Student: The target is a DUF3788 domain-containing protein from Tessaracoccus flavescens, possibly just one domain of it.

Target sequence: MGVSDGAPHWQRSHLMNDIPALQNRDLPPTADLIEDALGDTCPIWERFLKALEDPDLRVTVSWRWYVDGGWLGKVMRGTRNFAWLSLWVGVGRVTVYFPEAHRALLVDLDLSETLRARTLHQPPVGTSVPVSIDLRTDADLDDALTVLRQKLTLC

Starting binder, a 69-residue minibinder: NLTDEEIEEFARGMPNSPFAGFFRRELARRRAGEDADGDEELVEFLREIFGDDFDEVLEAIRERLRRQQ

What is the site like?

Tutor: It is a set of target strands bearing Tyr66, Leu72, Lys74, Trp84, Thr95 and Tyr97, with loops at Asp68 and Val125 to Thr127. Nothing here is measured, since structures and outcomes alike come from structure prediction.

Student: The first design mutates the binder with Pro18Glu. This loop proline rests against the target's Leu72, Ser86 and Trp88. What happens?

Tutor: Computed binding goes up, making this the running best. Glu18 keeps the Leu72 and Ser86 contacts and adds a hydrogen bond to the target's Thr95. That bond, which proline's ring cannot make, probably helps.

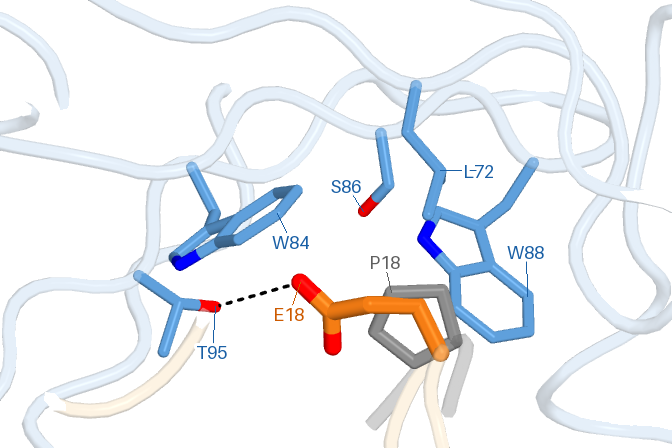
Pro18Glu beside the target's Leu72, Ser86 and Thr95, with the old side chain gray, the new one orange and target residues blue. Here and below, any dashes link polar atoms that lie close in one sampled model; the description keeps to bonds found in a majority of the models.

Student: What about Phe19Leu/Glu56Gln/Ala60Ser? Phe19, in helix 2, touches the target's Leu72, Trp84 and Tyr97. In helix 4, Glu56 meets its Thr127, and Ala60 its Gly126 and Thr127.

Tutor: The design comes out behind in the prediction and is dropped. Leu19 has no lasting contact, Gln56 only grazes Thr127, and Ser60 keeps just Gly126. Losing the aromatic ring may matter, but the three effects cannot be separated.

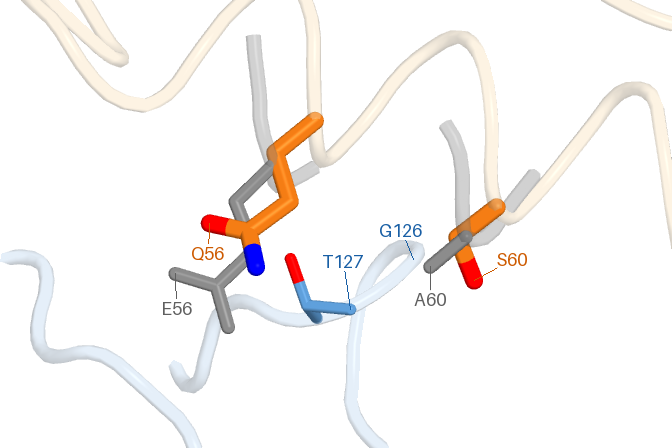
Glu56Gln and Ala60Ser beside the target's Gly126 and Thr127.

Student: And Phe45Leu, in helix 3, where the ring lies against the target's Tyr66?

Tutor: Computed binding goes up, and Leu45 joins Glu18 in the running best. It still touches Tyr66, while other contacts come and go. A smaller hydrophobic side chain may fit more easily, though the contacts give no clear explanation.

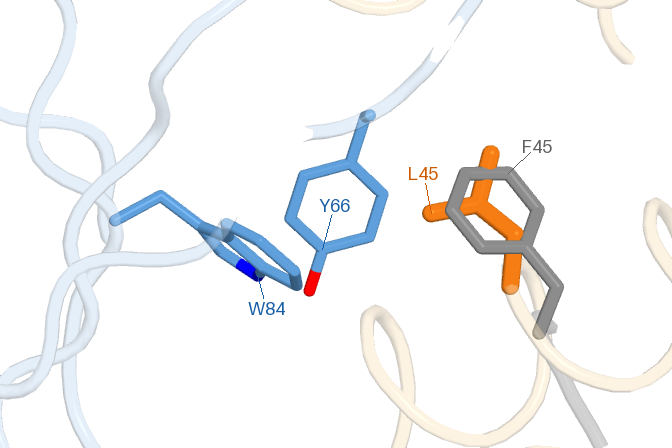
Phe45Leu near the target's Tyr66 and Trp84.

Student: The binder's loop residue Met14 sits against the target's Tyr97 and Val125. How does Met14Gln fare?

Tutor: The prediction is about level, so methionine stays. Gln14 keeps both contacts and hydrogen-bonds to Tyr97, perhaps only repaying the cost of taking an amide out of water.

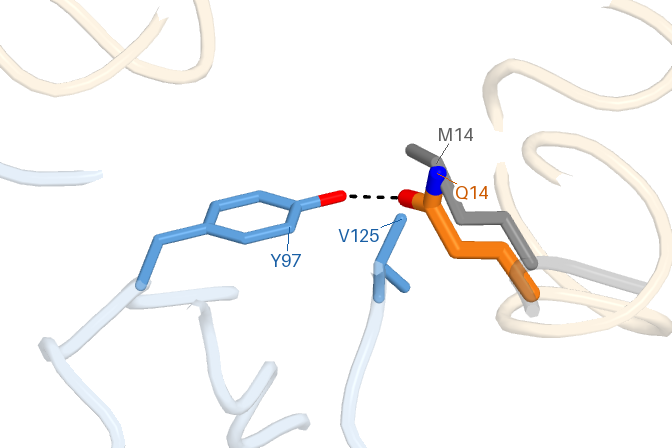
Met14Gln with the target's Tyr97 and Val125.

Student: Phe50, in helix 3, touches the target's Tyr97, Val125 and Ser128. What does Phe50Met do?

Tutor: Computed binding goes down sharply, so phenylalanine stays. The binder shifts, and its residues 10, 14 and 50 all lose Val125. The rigid ring seems to brace a hydrophobic cluster in a way flexible methionine cannot.

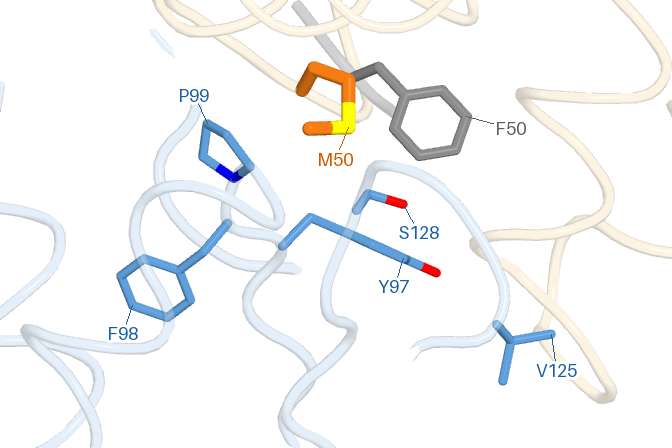
Phe50Met among the target's Tyr97, Val125 and Ser128.

Student: Next is Asn16Lys/Glu18Ile/Glu44Ser. Asn16 makes a backbone hydrogen bond to the target's Arg93, Glu18 bonds to its Thr95, and Glu44 has no regular partner.

Tutor: This comes out far behind in the prediction and is discarded. Ile18 touches the target's Leu72, Trp84 and Trp88 but cannot bond to Thr95. Lys16 loses the Arg93 bond, and Ser44 stays out of contact. The missing bonds are plausible causes, though neither is isolated.

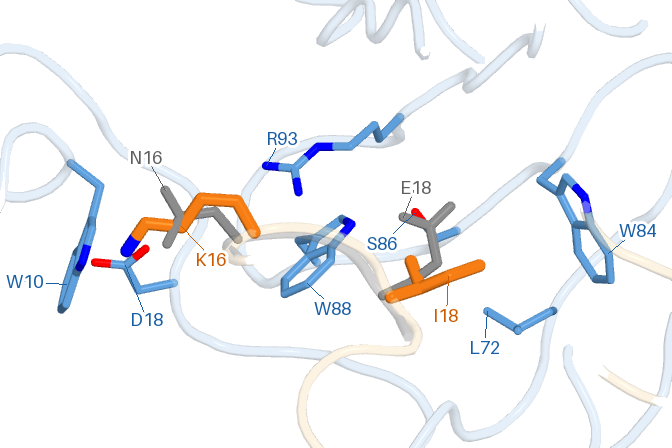
Asn16Lys and Glu18Ile near the target's Leu72, Trp88 and Arg93.

Student: What about Glu18Leu alone? Besides bonding to Thr95, the glutamate touches the target's Leu72, Ser86 and Trp88.

Tutor: Computed binding goes down, so Glu18 remains. Leucine keeps Leu72 and Ser86, but the Thr95 bond disappears, as does the binder's Asn16 bond to Arg93. Hydrophobic packing alone appears insufficient here.

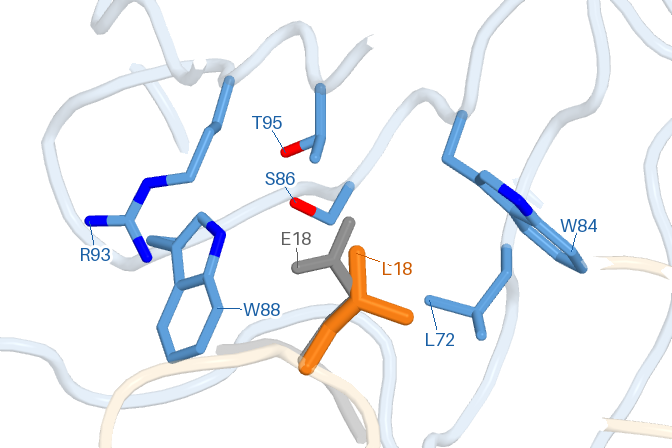
Glu18Leu near the target's Leu72, Ser86 and Thr95.

Student: Now Phe10Asn/Phe22Tyr/Ile49Val. Phe10, in helix 1, meets the target's Val125. Phe22 lies on its Tyr66, Asp68 and Gly69, and Ile49 on its Trp84 and Tyr97.

Tutor: The design comes out far behind in the prediction and is set aside. The model cannot place it reliably, so there are no new contacts to interpret. A polar residue against Val125 might be costly, but any of the three could contribute.

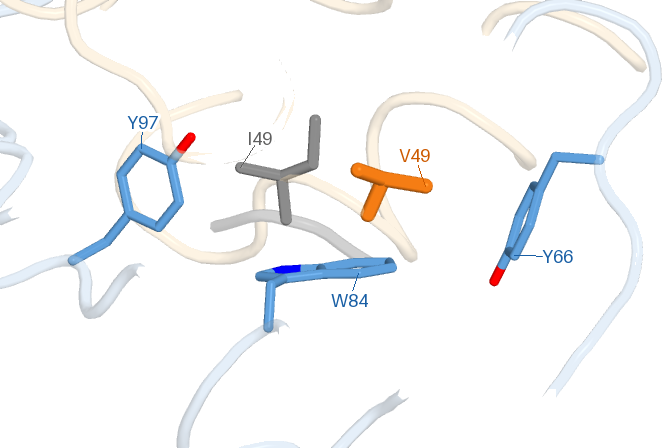
Ile49Val near the target's Trp84 and Tyr97, with the variant overlaid on the earlier design's pose.

Student: How about Phe19Tyr, where the ring contacts the target's Leu72, Trp84 and Tyr97?

Tutor: Computed binding goes down, and Phe19 is kept. Tyrosine holds both aromatic neighbors but loses Leu72. Its hydroxyl may be awkward in this hydrophobic patch.

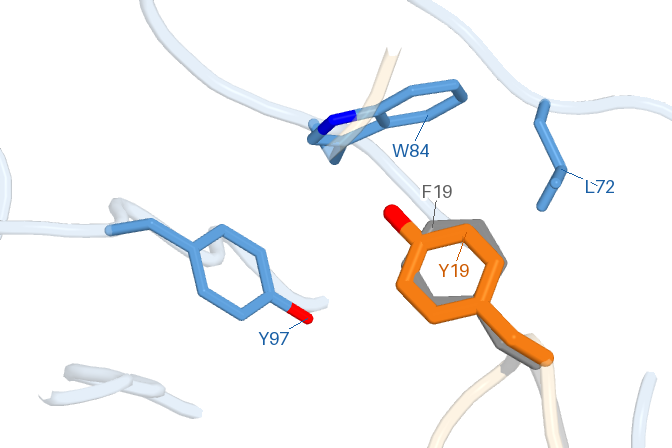
Phe19Tyr among the target's Leu72, Trp84 and Tyr97.

Student: Arg25, in helix 2, forms a salt bridge with the target's Asp68. What follows from Arg25Lys?

Tutor: Computed binding hardly moves, and arginine stays. Lysine makes the same bridge, suggesting that either positive side chain serves.

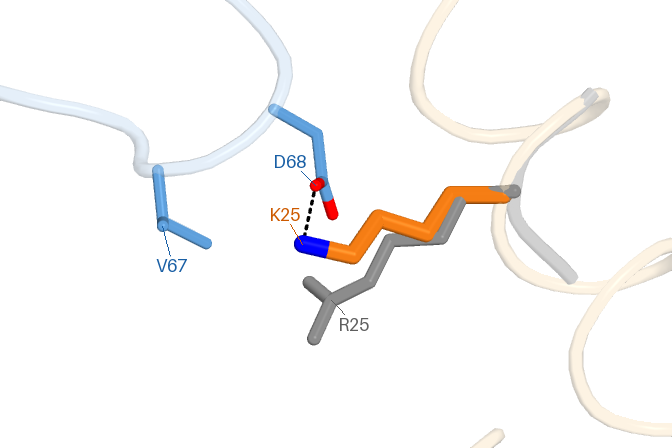
Arg25Lys beside the target's Asp68.

Student: Then there is Gly13Gln/Phe22Ile/Asp53Asn. Gly13 only brushes the target's Val125, and Asp53 its Pro99, while Phe22 covers its Tyr66, Asp68 and Gly69.

Tutor: It comes out ahead in the prediction, and all three enter the running best. Gln13 rests on Val125 and hydrogen-bonds to the backbone of the target's Gly126. Asn53 meets Pro99 and bonds to the backbone of the target's Thr127. Ile22 keeps Tyr66 and Gly69. Two amides gripping one loop could explain the gain, but no single mutation can be credited.

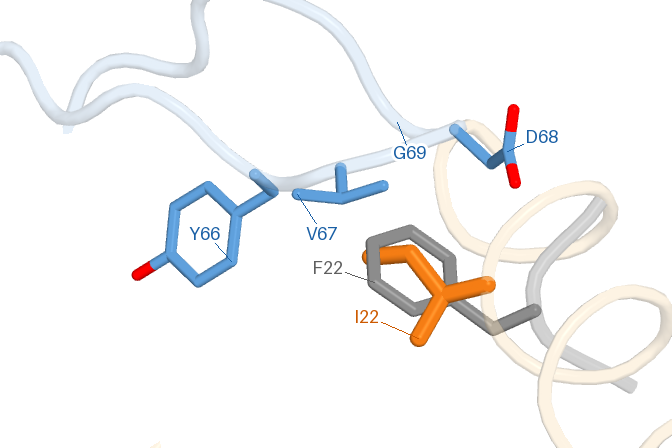
Phe22Ile beside the target's Tyr66, Asp68 and Gly69.

Student: What of Glu5Asp/Gly21Arg/Val57Thr? Glu5 has no stable contact, Gly21 skims the target's Asp68, and Val57 touches its Ser128.

Tutor: The prediction is essentially unchanged, so none is adopted. Asp5 remains out of contact. Arg21 hydrogen-bonds to the target's Gln23 and the backbone of its Asp68 and Gly69, and Thr57 bonds to its Thr127 and Ser128. These bonds may merely replace ones with water.

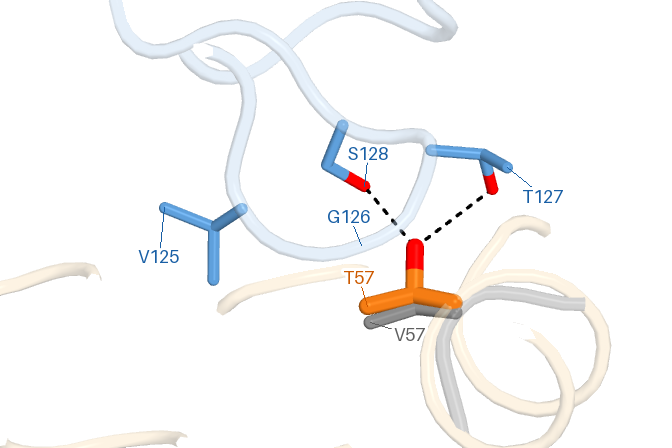
Val57Thr beside the target's Thr127 and Ser128.

Student: Asn16 now makes only glancing contact with the target's Trp88 and Arg93. Does Asn16Asp change anything?

Tutor: Computed binding stays about the same, and asparagine remains. Asp16 hardly reaches Arg93, so its charge probably has little to act on.

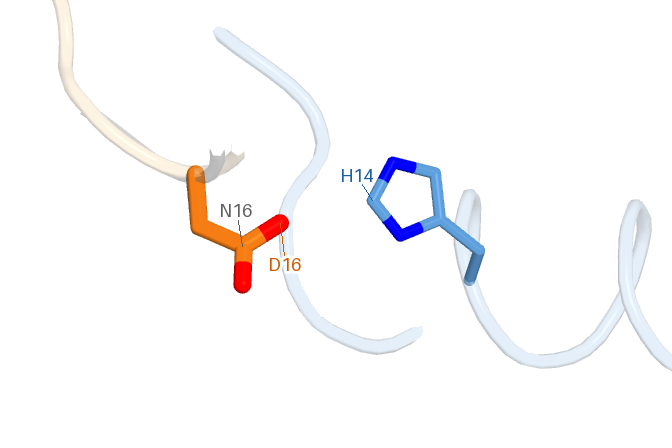
Asn16Asp with the target's His14.

Student: Consider Glu18Arg/Glu48Arg/Glu56Gly. Glu18 bonds to the target's Thr95, Glu48 in helix 3 pairs with its Lys74 and touches its Trp84, and Glu56 meets its Thr127.

Tutor: Computed binding goes down steeply, and the design is dropped. Arg18 finds new backbone partners in the target's Gly69 and Leu87 but loses Thr95. Arg48 brings positive charge near the target's Arg64 and Lys74, and Gly56 nearly loses Thr127. Repulsion replacing a salt bridge is a likely contributor, though not tested alone.

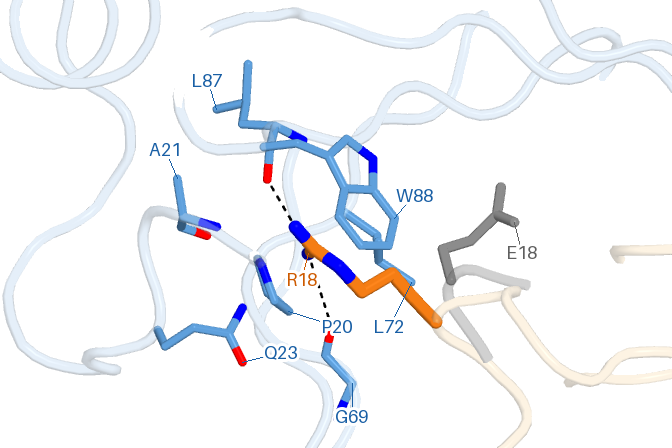
Glu18Arg near the target's Gly69, Leu72, Leu87 and Trp88.

Student: And Gly21Arg by itself, from that faint contact with the target's Asp68?

Tutor: It comes out level in the prediction, so glycine stays. Arg21 again bonds to the target's Gln23, Asp68 and Gly69, while the binder's Ile22 loses Tyr66. Gains and losses may cancel.

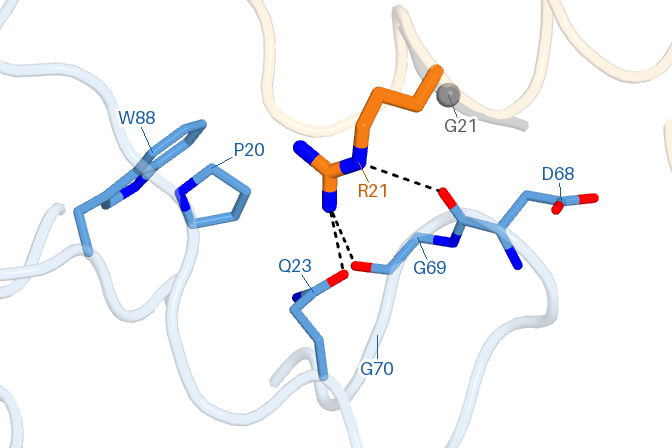
Gly21Arg near the target's Gln23, Asp68 and Gly69.

Student: How does Phe10Leu/Glu48Asp/Ile49Val do? Phe10 touches the target's Val125, Glu48 its Lys74 and Trp84, and Ile49 its Trp84 and Tyr97.

Tutor: Computed binding is roughly unchanged, and the running best stands. Leu10 only skims Val125, but Asp48 keeps the salt bridge and Val49 both aromatic contacts. Preserving charge and hydrophobic character seems enough. It also suggests that Ile49Val was not the main problem alongside Phe10Asn/Phe22Tyr.

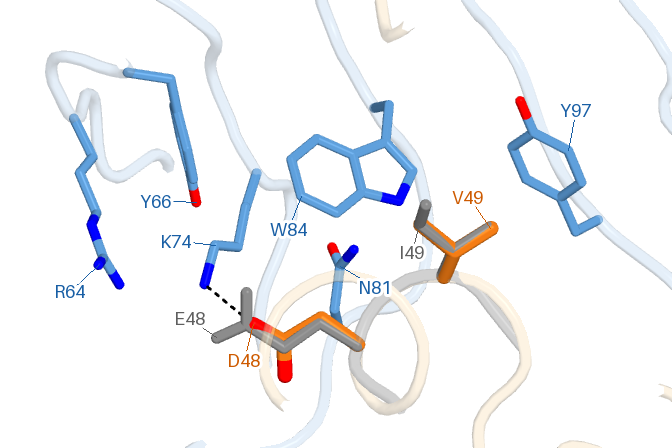
Glu48Asp and Ile49Val near the target's Lys74, Trp84 and Tyr97.

Student: Which design is best overall?

Tutor: The one carrying Gly13Gln/Pro18Glu/Phe22Ile/Phe45Leu/Asp53Asn. It comes out far ahead of the start in the prediction, with a confidently modelled interface.

Final sequence: NLTDEEIEEFARQMPNSEFAGIFRRELARRRAGEDADGDEELVELLREIFGDNFDEVLEAIRERLRRQQ

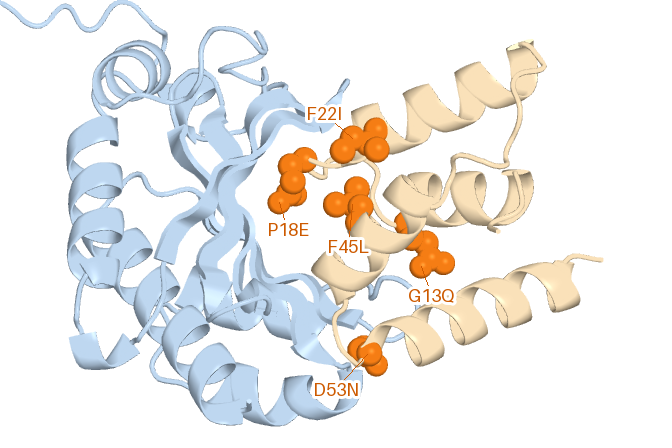
The final complex, with the target pale blue, the binder pale orange and side chains that differ from the start as orange spheres.

Student: So what does this target want from a binder?

Tutor: The predictions favor phenylalanine at binder positions 19 and 50, against the target's hydrophobic surface from Leu72 and Trp84 to Tyr97 and Val125. They favor leucine at 45 beside its Tyr66, and glutamate at 18 reaching its Thr95. Positions 10 and 49 seem to tolerate smaller hydrophobic residues.

Around that center, the best design has an acid at 48 facing the target's Lys74 and a positive charge at 25 facing its Asp68. Amides at 13 and 53, bonding to the target's loop backbone, are favored as a set with Ile22.

The predictions argue against methionine at 50, tyrosine at 19 and leucine at 18 and, less certainly, against a polar residue at 10 or a positive one at 48. Extra hydrogen bonds, as at 14 and 21, do not necessarily raise computed binding.